# Tuning a nanobody against a Xanthocytophaga DUF2383 domain-containing protein

The target, a DUF2383 domain-containing protein from Xanthocytophaga, or one domain of it: MDNLRKYHTSLNRLLLAQMYRTEAYKKASEGTIDIKLKRLFKDNARIGKKFIEDISLMINPLMIAETEDTDLPTHYQRTWEALPDILFGESKNTVLDQYLAGENLSFQLYTEVLNSETEFPELVRDVLLSQKEIIRYTIEEMKEMKVSKLNLFFRKFTQLRRFFIQRRIQFQ

The starting nanobody: EVQLVESGGGLVQTGDSLRLSCAASGSNISKYTMAWFRQAPGKQRELVARVLPMGFTLYADFAKVRFTISRDTAKQTVYLQMSSLRPEDTAVYYCAVGPFNREYWGQGTQVTVSS

Computed backbone of the complex, before any changes:
């Protein structure tokens, strides 16, 4: 099987994935009023634009194609297309869970490309590994934002426990 | 088959602005990358800017600040807005579109920037 064809197919797959991902973050940043989520979305849209630029330098300028030639999974495309619409009426943790699902798909896609039989020049492979690591960091950042809400939940639970203990002492 | 017709070139002075147009016929070009290239006398053809299928734009380093590529899908037309033109921008500017493994090129339009 022709490695040049596998090379272009793999890079176009990641490039198209980053286009869907970046467009979703762009739309989300415009549609959200939560300051921390808005910044997260703006940062990832900017990072995604950089990913698109870097991958595009590794492909012939005119050989970038739509989905039909990339083997990009349909569920990846549909997941990212739907994400901006969930901002309306949803909690911050629900939004983060949905974007985490999308980012886990991105991380898996990079893992599959990097572990495939396709041979990449070392400089190309290094770029893809760097992009994968940045996606991992984004995943951890989103998880930490959820843990912050969990910490507030435990504080509220602790306050409720103190309230009941005070009432019990009073009745003793 | 795709046919590309560039227009909007001409003689201008340093600091001027110029808008190039590339009208496409023969198929829906919104699904493909459209690009502008230029070739100065005695030089290799070089990429100026491109617009990707989802509307993402990419620029060569010399073009990032001064040039803007855009696409009007209803008119099947791609534009290159050039500002703050310099004598080194003097070249024949070519529009290109590339369905996978096929390239279509216009005949080019001359841009000349005088001091």
């Amino acid at each position: 099987m022709d490695n040049l064809r596998k090379y272009h197919t793999s890079l176009n797959r990641l490039l198209l994935a980053q286009m869907y991902r970046t467009e979703a973050y762009k739309k989300a940043s415009e549609g959200t009023i939560d300051i921390k989520l808005k910044r997260l979305f703006k940062d990832n849209a900017r990072i995604g634009k950089k990913f698109i630029e870097d991958i595009s330098l590794m492909i012939n300028p005119l050989m970038i194609a739509e989905t039909e030639d990339t083997d990009l999974p349909t569920h990846y495309q549909r997941t990212w297309e739907a994400l901006p619409d969930i901002l309306f009426g949803e909690s911050k943790n629900t939004v983060l869970d949905q974007y985490l699902a999308g980012e886990n798909l991105s991380f898996q896609l990079y893992t599959e490309v990097l572990n495939s039989e396709t041979e990449f020049p070392e400089l190309v492979r290094d770029v893809l590994l760097s992009q994968k690591e940045i996606i991992r960091y984004t995943i951890e950042e989103m998880k930490e934002m959820k843990v912050s809400k969990l910490n507030l939940f435990f504080r509220k639970f602790t306050q409720l426990r103190r309230f009941f203990i005070q009432r019990r002492i009073q009745f003793q | 088959e795709v046919q590309l017709v560039e227009s909007g070139g001409g003689l201008v002075q340093t600091g001027d602005s110029l808008r190039l147009s590339c009208a496409a016929s023969g198929s829906n070009i919104s699904k493909y990358t459209m690009a502008w290239f230029r070739q100065a006398p005695g030089k290799q053809r070089e990429l100026v800017a491109r617009v990707l299928p989802m509307g993402f734009t990419l620029y060569a380093d010399f073009a990032k600040v001064r040039f803007t590529i855009s696409r009007d899908t209803a008119k099947q037309t791609v534009y290159l807005q050039m500002s703050s033109l310099r004598p080194e921008d003097t070249a024949v500017y070519y529009c290109a579109v590339g369905p996978f493994n096929r390239e279509y090129w216009g005949q080019g339009t001359q841009v000349t920037v005088s001091s």

Numbering runs sequentially along each chain, without an antibody scheme. The site combines target helices, carrying Met19, Tyr20, Thr22, Ile52, Glu53 and Ser56, with a largely hydrophobic loop from Pro61 to Glu66.

Every structure and outcome here is computed rather than measured. Each trial mutates the best design so far, called the template, and is compared with it.

## Trial 1: P53V/F56E

Is the P53V/F56E variant likely to gain or lose affinity?

Result: It is predicted to lose a great deal, so the template stays. In CDR2, binder Pro53 grazes target Ala65 and Glu66, while binder Phe56 lies against target Met19, Thr22 and Ile52. The variant cannot be placed reliably. A charge probably suits that mostly nonpolar patch poorly, though losing proline's rigidity may also matter.

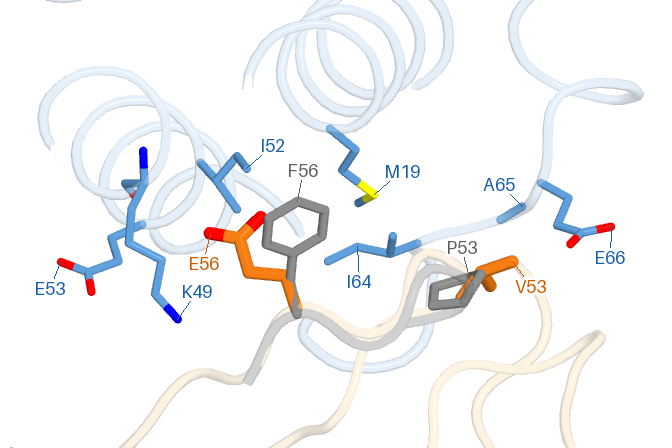
P53V/F56E laid onto the template's pose, with old side chains gray, new ones orange and target residues, including Met19, Ile52 and Glu66, blue. Each close-up shows one of several predicted models, with close polar atoms joined by dashes; the text goes by what most predictions agree on, which may be fewer bonds.

## Trial 2: L52M/P99N

After L52M/P99N, does binding go down?

Result: No, predicted binding goes up, and both mutations are kept. Binder Leu52 in CDR2 touches target Met19 and Ile64; the longer methionine also reaches target Ser56. In CDR3, Pro99 has no lasting contact, whereas Asn99 forms a backbone-to-backbone hydrogen bond with target Leu62, perhaps using the amide hydrogen proline lacks. Either mutation could be responsible.

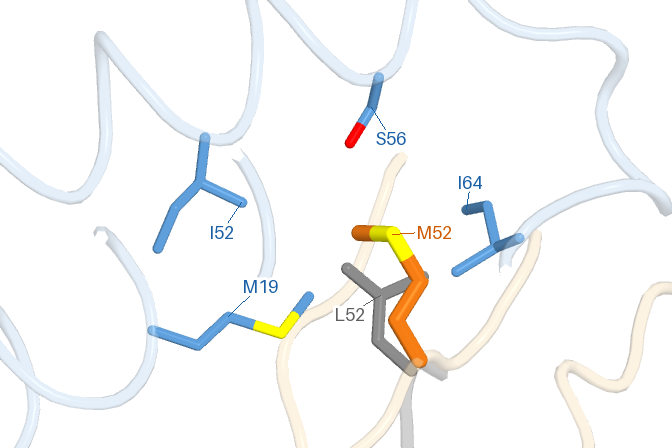
L52M beside target Met19, Ile52, Ser56 and Ile64.

## Trial 3: M52I/F56L

How does binding shift, if at all, with M52I/F56L?

Result: It shifts sharply downward in the prediction, and neither mutation is kept. Binder Met52 and Phe56 both meet target Met19, but their replacements yield no dependable complex. Both remain hydrophobic, which suggests that shape matters at one or both positions.

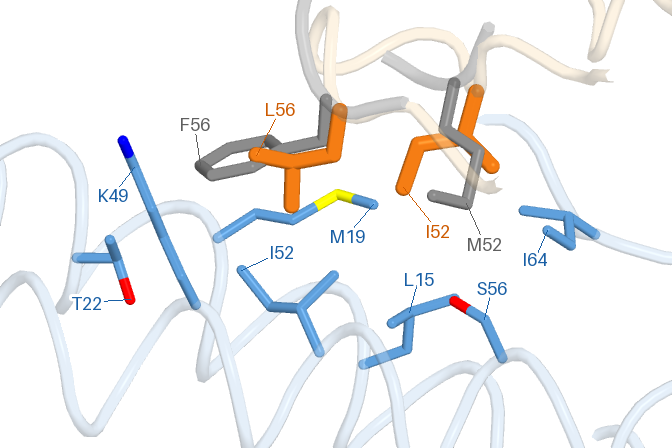
M52I/F56L laid onto the template's pose, near target Met19, Thr22 and Ile64.

## Trial 4: T33V

Is T33V bad news for binding?

Result: No, good news: predicted binding rises, and Val33 joins the template. Binder Thr33 in CDR1 touches target Ile64; valine keeps that contact and adds target Leu62. Exchanging a hydroxyl for a methyl preserves size and plausibly suits these two nonpolar neighbours.

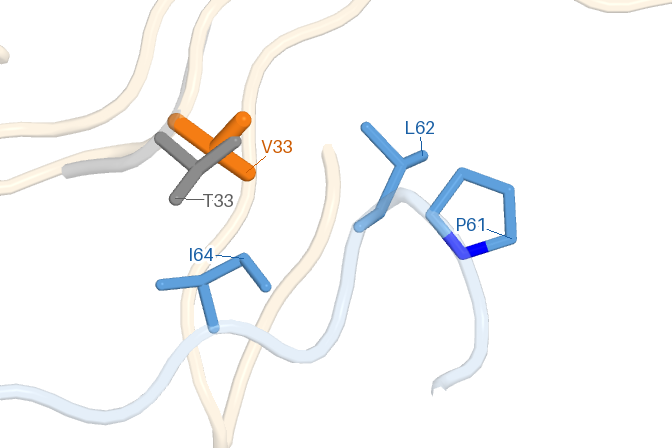
T33V beside target Pro61, Leu62 and Ile64.

## Trial 5: L58F/E103Q

Would you expect L58F/E103Q to gain or lose affinity?

Result: A large loss is predicted, and the template stands. Binder Leu58 in CDR2 rests against target Glu53, and binder Glu103 in CDR3 against target Leu62. The variant's placement is uncertain, so contacts cannot tell us whether added bulk or lost charge is responsible.

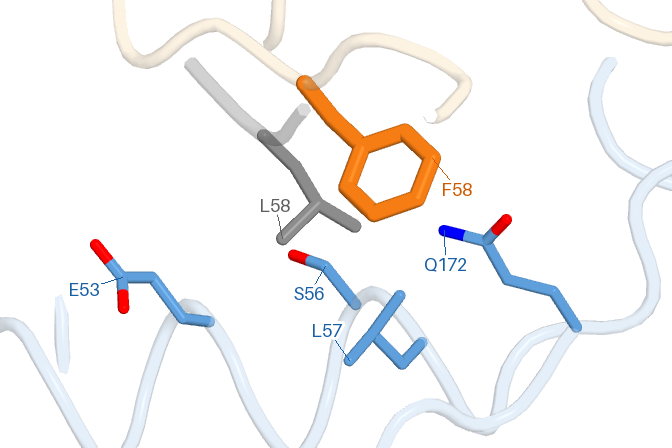
L58F with target Glu53, Ser56 and Leu57.

## Trial 6: Y32T/E103S

Does binding fall after Y32T/E103S?

Result: Yes, predicted binding falls steeply, so both mutations are dropped. In CDR1, Thr32 reaches target Glu66, where Tyr32 has no regular partner. However, binder Ser103 only brushes target Leu62, which Glu103 lies against, and binder Val33 and Leu58 lose target Leu62 and Glu53, respectively. Thinner coverage of Leu62 may contribute, though neither mutation is tested alone.

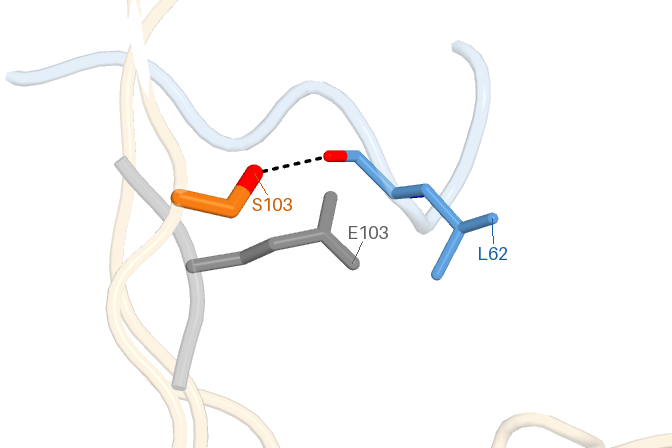
E103S beside target Leu62.

## Trial 7: E103Y

Can you tell which way binding shifts, if any, with E103Y?

Result: Computed binding shifts far downward, and Glu103 stays. The binder's glutamate contacts target Leu62, while tyrosine gives no trustworthy arrangement. Since the glutamine and serine variants also fare poorly, glutamate's combination of length and charge may matter, although the contacts show no role for its charge.

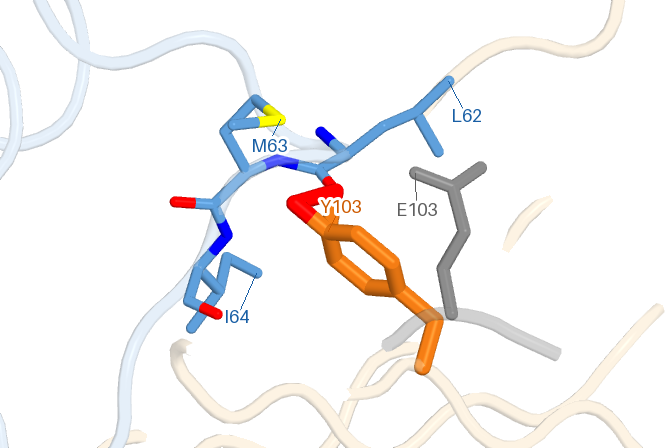
E103Y with target Leu62, Met63 and Ile64.

## Trial 8: M54W

Does M54W spell trouble for binding?

Result: Yes, predicted binding suffers badly, and Met54 remains. This CDR2 methionine nestles against target Met19 and Tyr20. With tryptophan, no clear binding mode emerges; its rigid double ring may not fit where a flexible chain does.

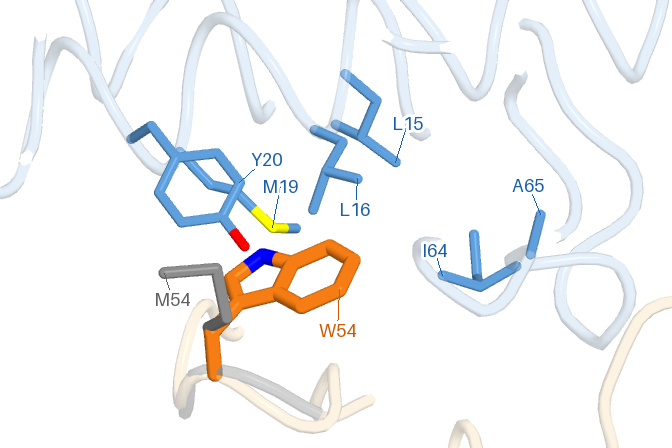
M54W laid onto the template's pose, near target Leu16, Met19 and Tyr20.

## Trial 9: F56I/G98D

Is affinity likely to rise or fall with F56I/G98D?

Result: It is predicted to fall heavily, leaving the template unchanged. Binder Phe56 covers target Met19, Thr22 and Ile52, and Gly98 in CDR3 skims target Leu62. The variant has no reliable placement. Losing the ring or putting a charge near leucine could each be costly.

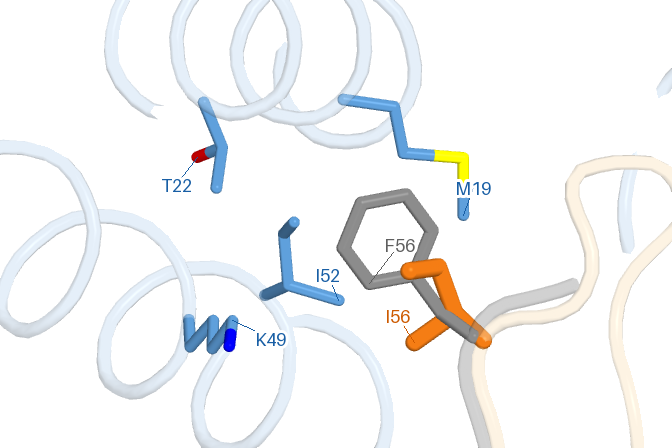
F56I laid onto the template's pose, near target Met19, Thr22 and Ile52.

## Trial 10: P53G/F56I

With P53G/F56I, does binding go down?

Result: Yes, modelled binding goes far down, and the pair is discarded. Binder Pro53 only grazes target Ile64, while binder Phe56 engages the helices; the variant's contacts are uncertain. Glycine may loosen CDR2, and isoleucine lacks phenylalanine's broad face, but their effects cannot be separated.

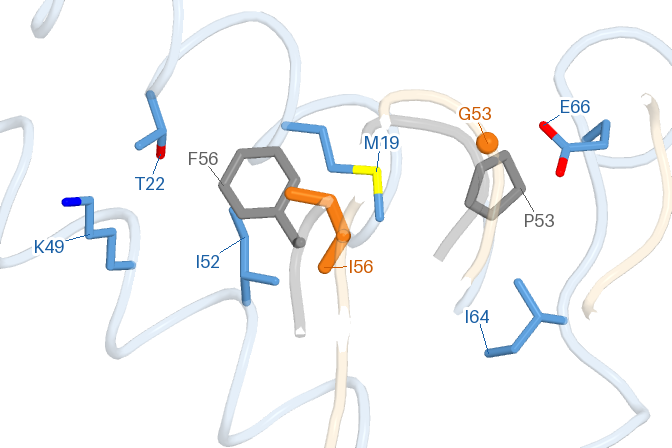
P53G/F56I with target Met19, Thr22, Ile52 and Ile64.

## Trial 11: R50S

What shift in binding, if any, comes with R50S?

Result: Predicted binding hardly shifts, and the template keeps Arg50. This CDR2 arginine touches target Ser56 and Pro61 and hydrogen-bonds to their backbones. Serine holds none of these contacts, and binder Val33 loses target Leu62. The contacts do not explain the level outcome, a reminder that a visible hydrogen bond need not add much.

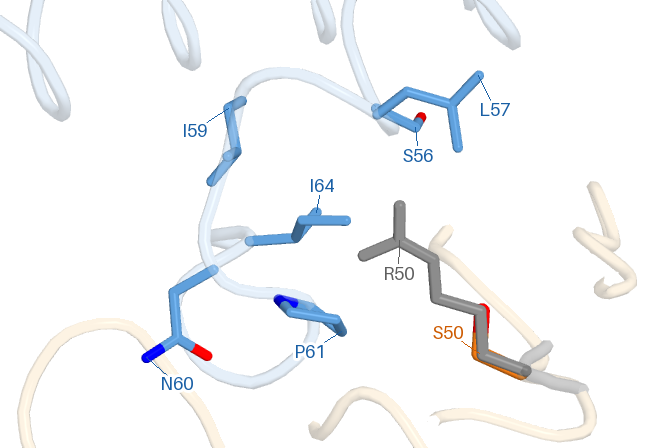
R50S with target Ser56, Leu57 and Pro61.

## Trial 12: G98L

Is G98L bad news at the interface?

Result: Yes, predicted binding suffers greatly, so Gly98 stays. The binder's glycine makes only glancing contact with target Leu62, and the leucine variant cannot be positioned with confidence. Together with the aspartate variant, this suggests that CDR3 needs glycine's small size or backbone freedom here.

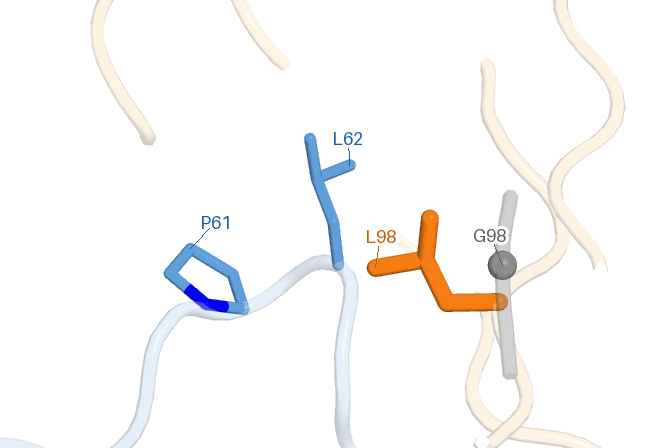
G98L beside target Pro61 and Leu62.

## Trial 13: L58T/F100L

Is L58T/F100L likely to gain or lose affinity?

Result: It is predicted to gain, and both mutations carry forward. Binder Thr58 preserves leucine's contact with target Glu53. In CDR3, Phe100 touches target Arg5, His8, Thr9, Met63 and Ala65; Leu100 stays against Met63 and Ala65 and makes a backbone hydrogen bond to Arg5. Binder Arg50 and Met52 add interactions with target Ser56, and binder Phe56 with target Glu23. Smaller side chains may let CDR2 settle better, but neither mutation earns the credit alone.

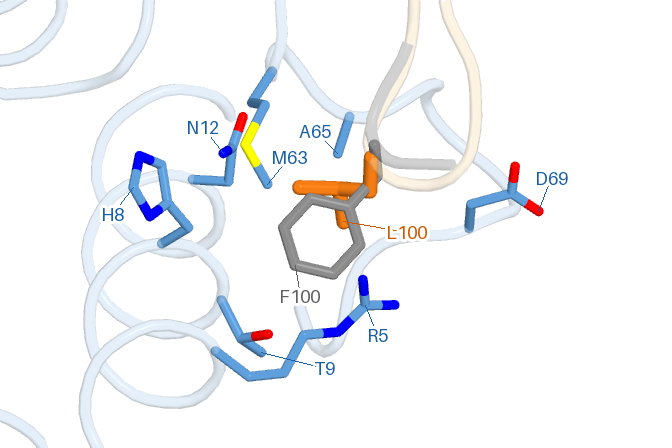
F100L with target Arg5, His8, Met63 and Ala65.

## Trial 14: M52F

Does binding drop after the M52F mutation?

Result: No, predicted binding goes up instead, and Phe52 enters the template. The ring retains methionine's contacts with target Met19, Ser56 and Ile64 and adds target Leu15, although binder Leu47 loses target Pro61. It probably fills the hydrophobic space between the helices and loop more fully.

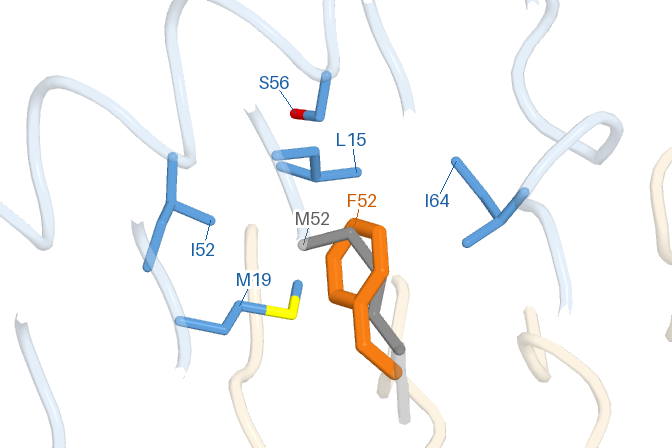
M52F among target Leu15, Met19, Ser56 and Ile64.

## Trial 15: F52Y/V97N

How, if at all, does F52Y/V97N shift binding?

Result: Predicted binding shifts strongly downward, and neither mutation is kept. Binder Phe52 has mostly nonpolar neighbours, and Val97 in CDR3 lightly touches target Leu62. No dependable complex emerges for the variant. Either new polar group could be costly to bury.

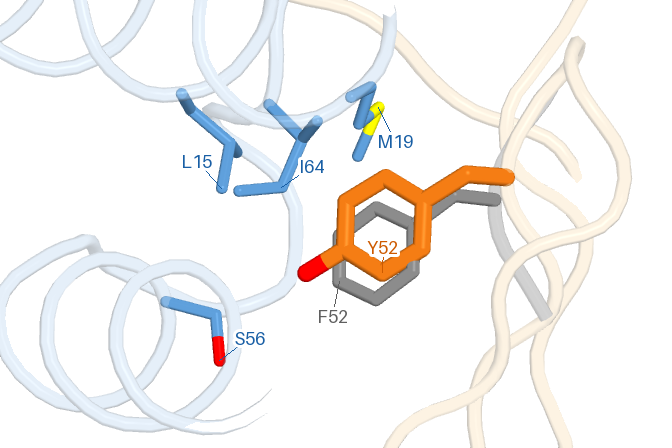
F52Y among target Leu15, Met19, Ser56 and Ile64.

## The design with T33V/L52F/L58T/P99N/F100L

The best design overall: EVQLVESGGGLVQTGDSLRLSCAASGSNISKYVMAWFRQAPGKQRELVARVFPMGFTTYADFAKVRFTISRDTAKQTVYLQMSSLRPEDTAVYYCAVGNLNREYWGQGTQVTVSS

It is predicted to bind far better than the starting nanobody, with a confidently modelled interface.

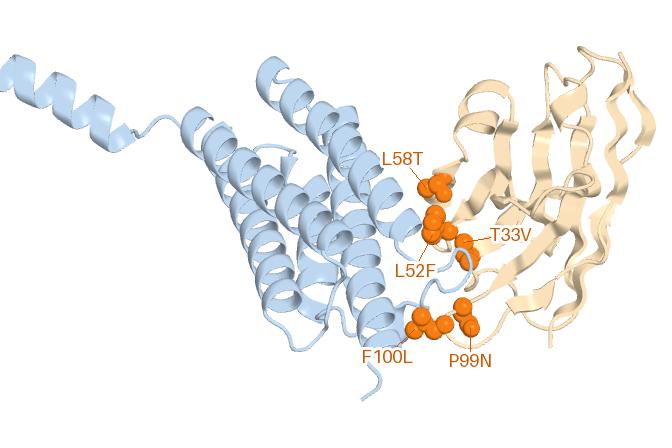
The final complex, with the target pale blue, the binder pale orange and side chains that differ from the start as orange spheres.

## What this target wants

The predictions favor hydrophobic coverage of two neighbouring patches. Around target Met19, they favor binder Phe52, flexible Met54 and aromatic Phe56, although Phe56 is only ever replaced alongside another mutation. Around target Leu62, they favor small, nonpolar Val33 and retention of Glu103 on the binder, whose Phe37, Ala96 and Trp105 also touch that leucine but are untested.

Binder Asn99 hydrogen-bonds to target Leu62 and Glu66 in the final model, but its support, like that for binder Thr58 and Leu100, comes from paired mutations. Binder Arg50 appears replaceable despite its hydrogen bonds.

On the binder, the predictions argue against tryptophan at 54, leucine at 98 and tyrosine at 103 and, less directly, against polar groups at 52 and 56. Added hydrophobic bulk is favored only where there seems to be room for it.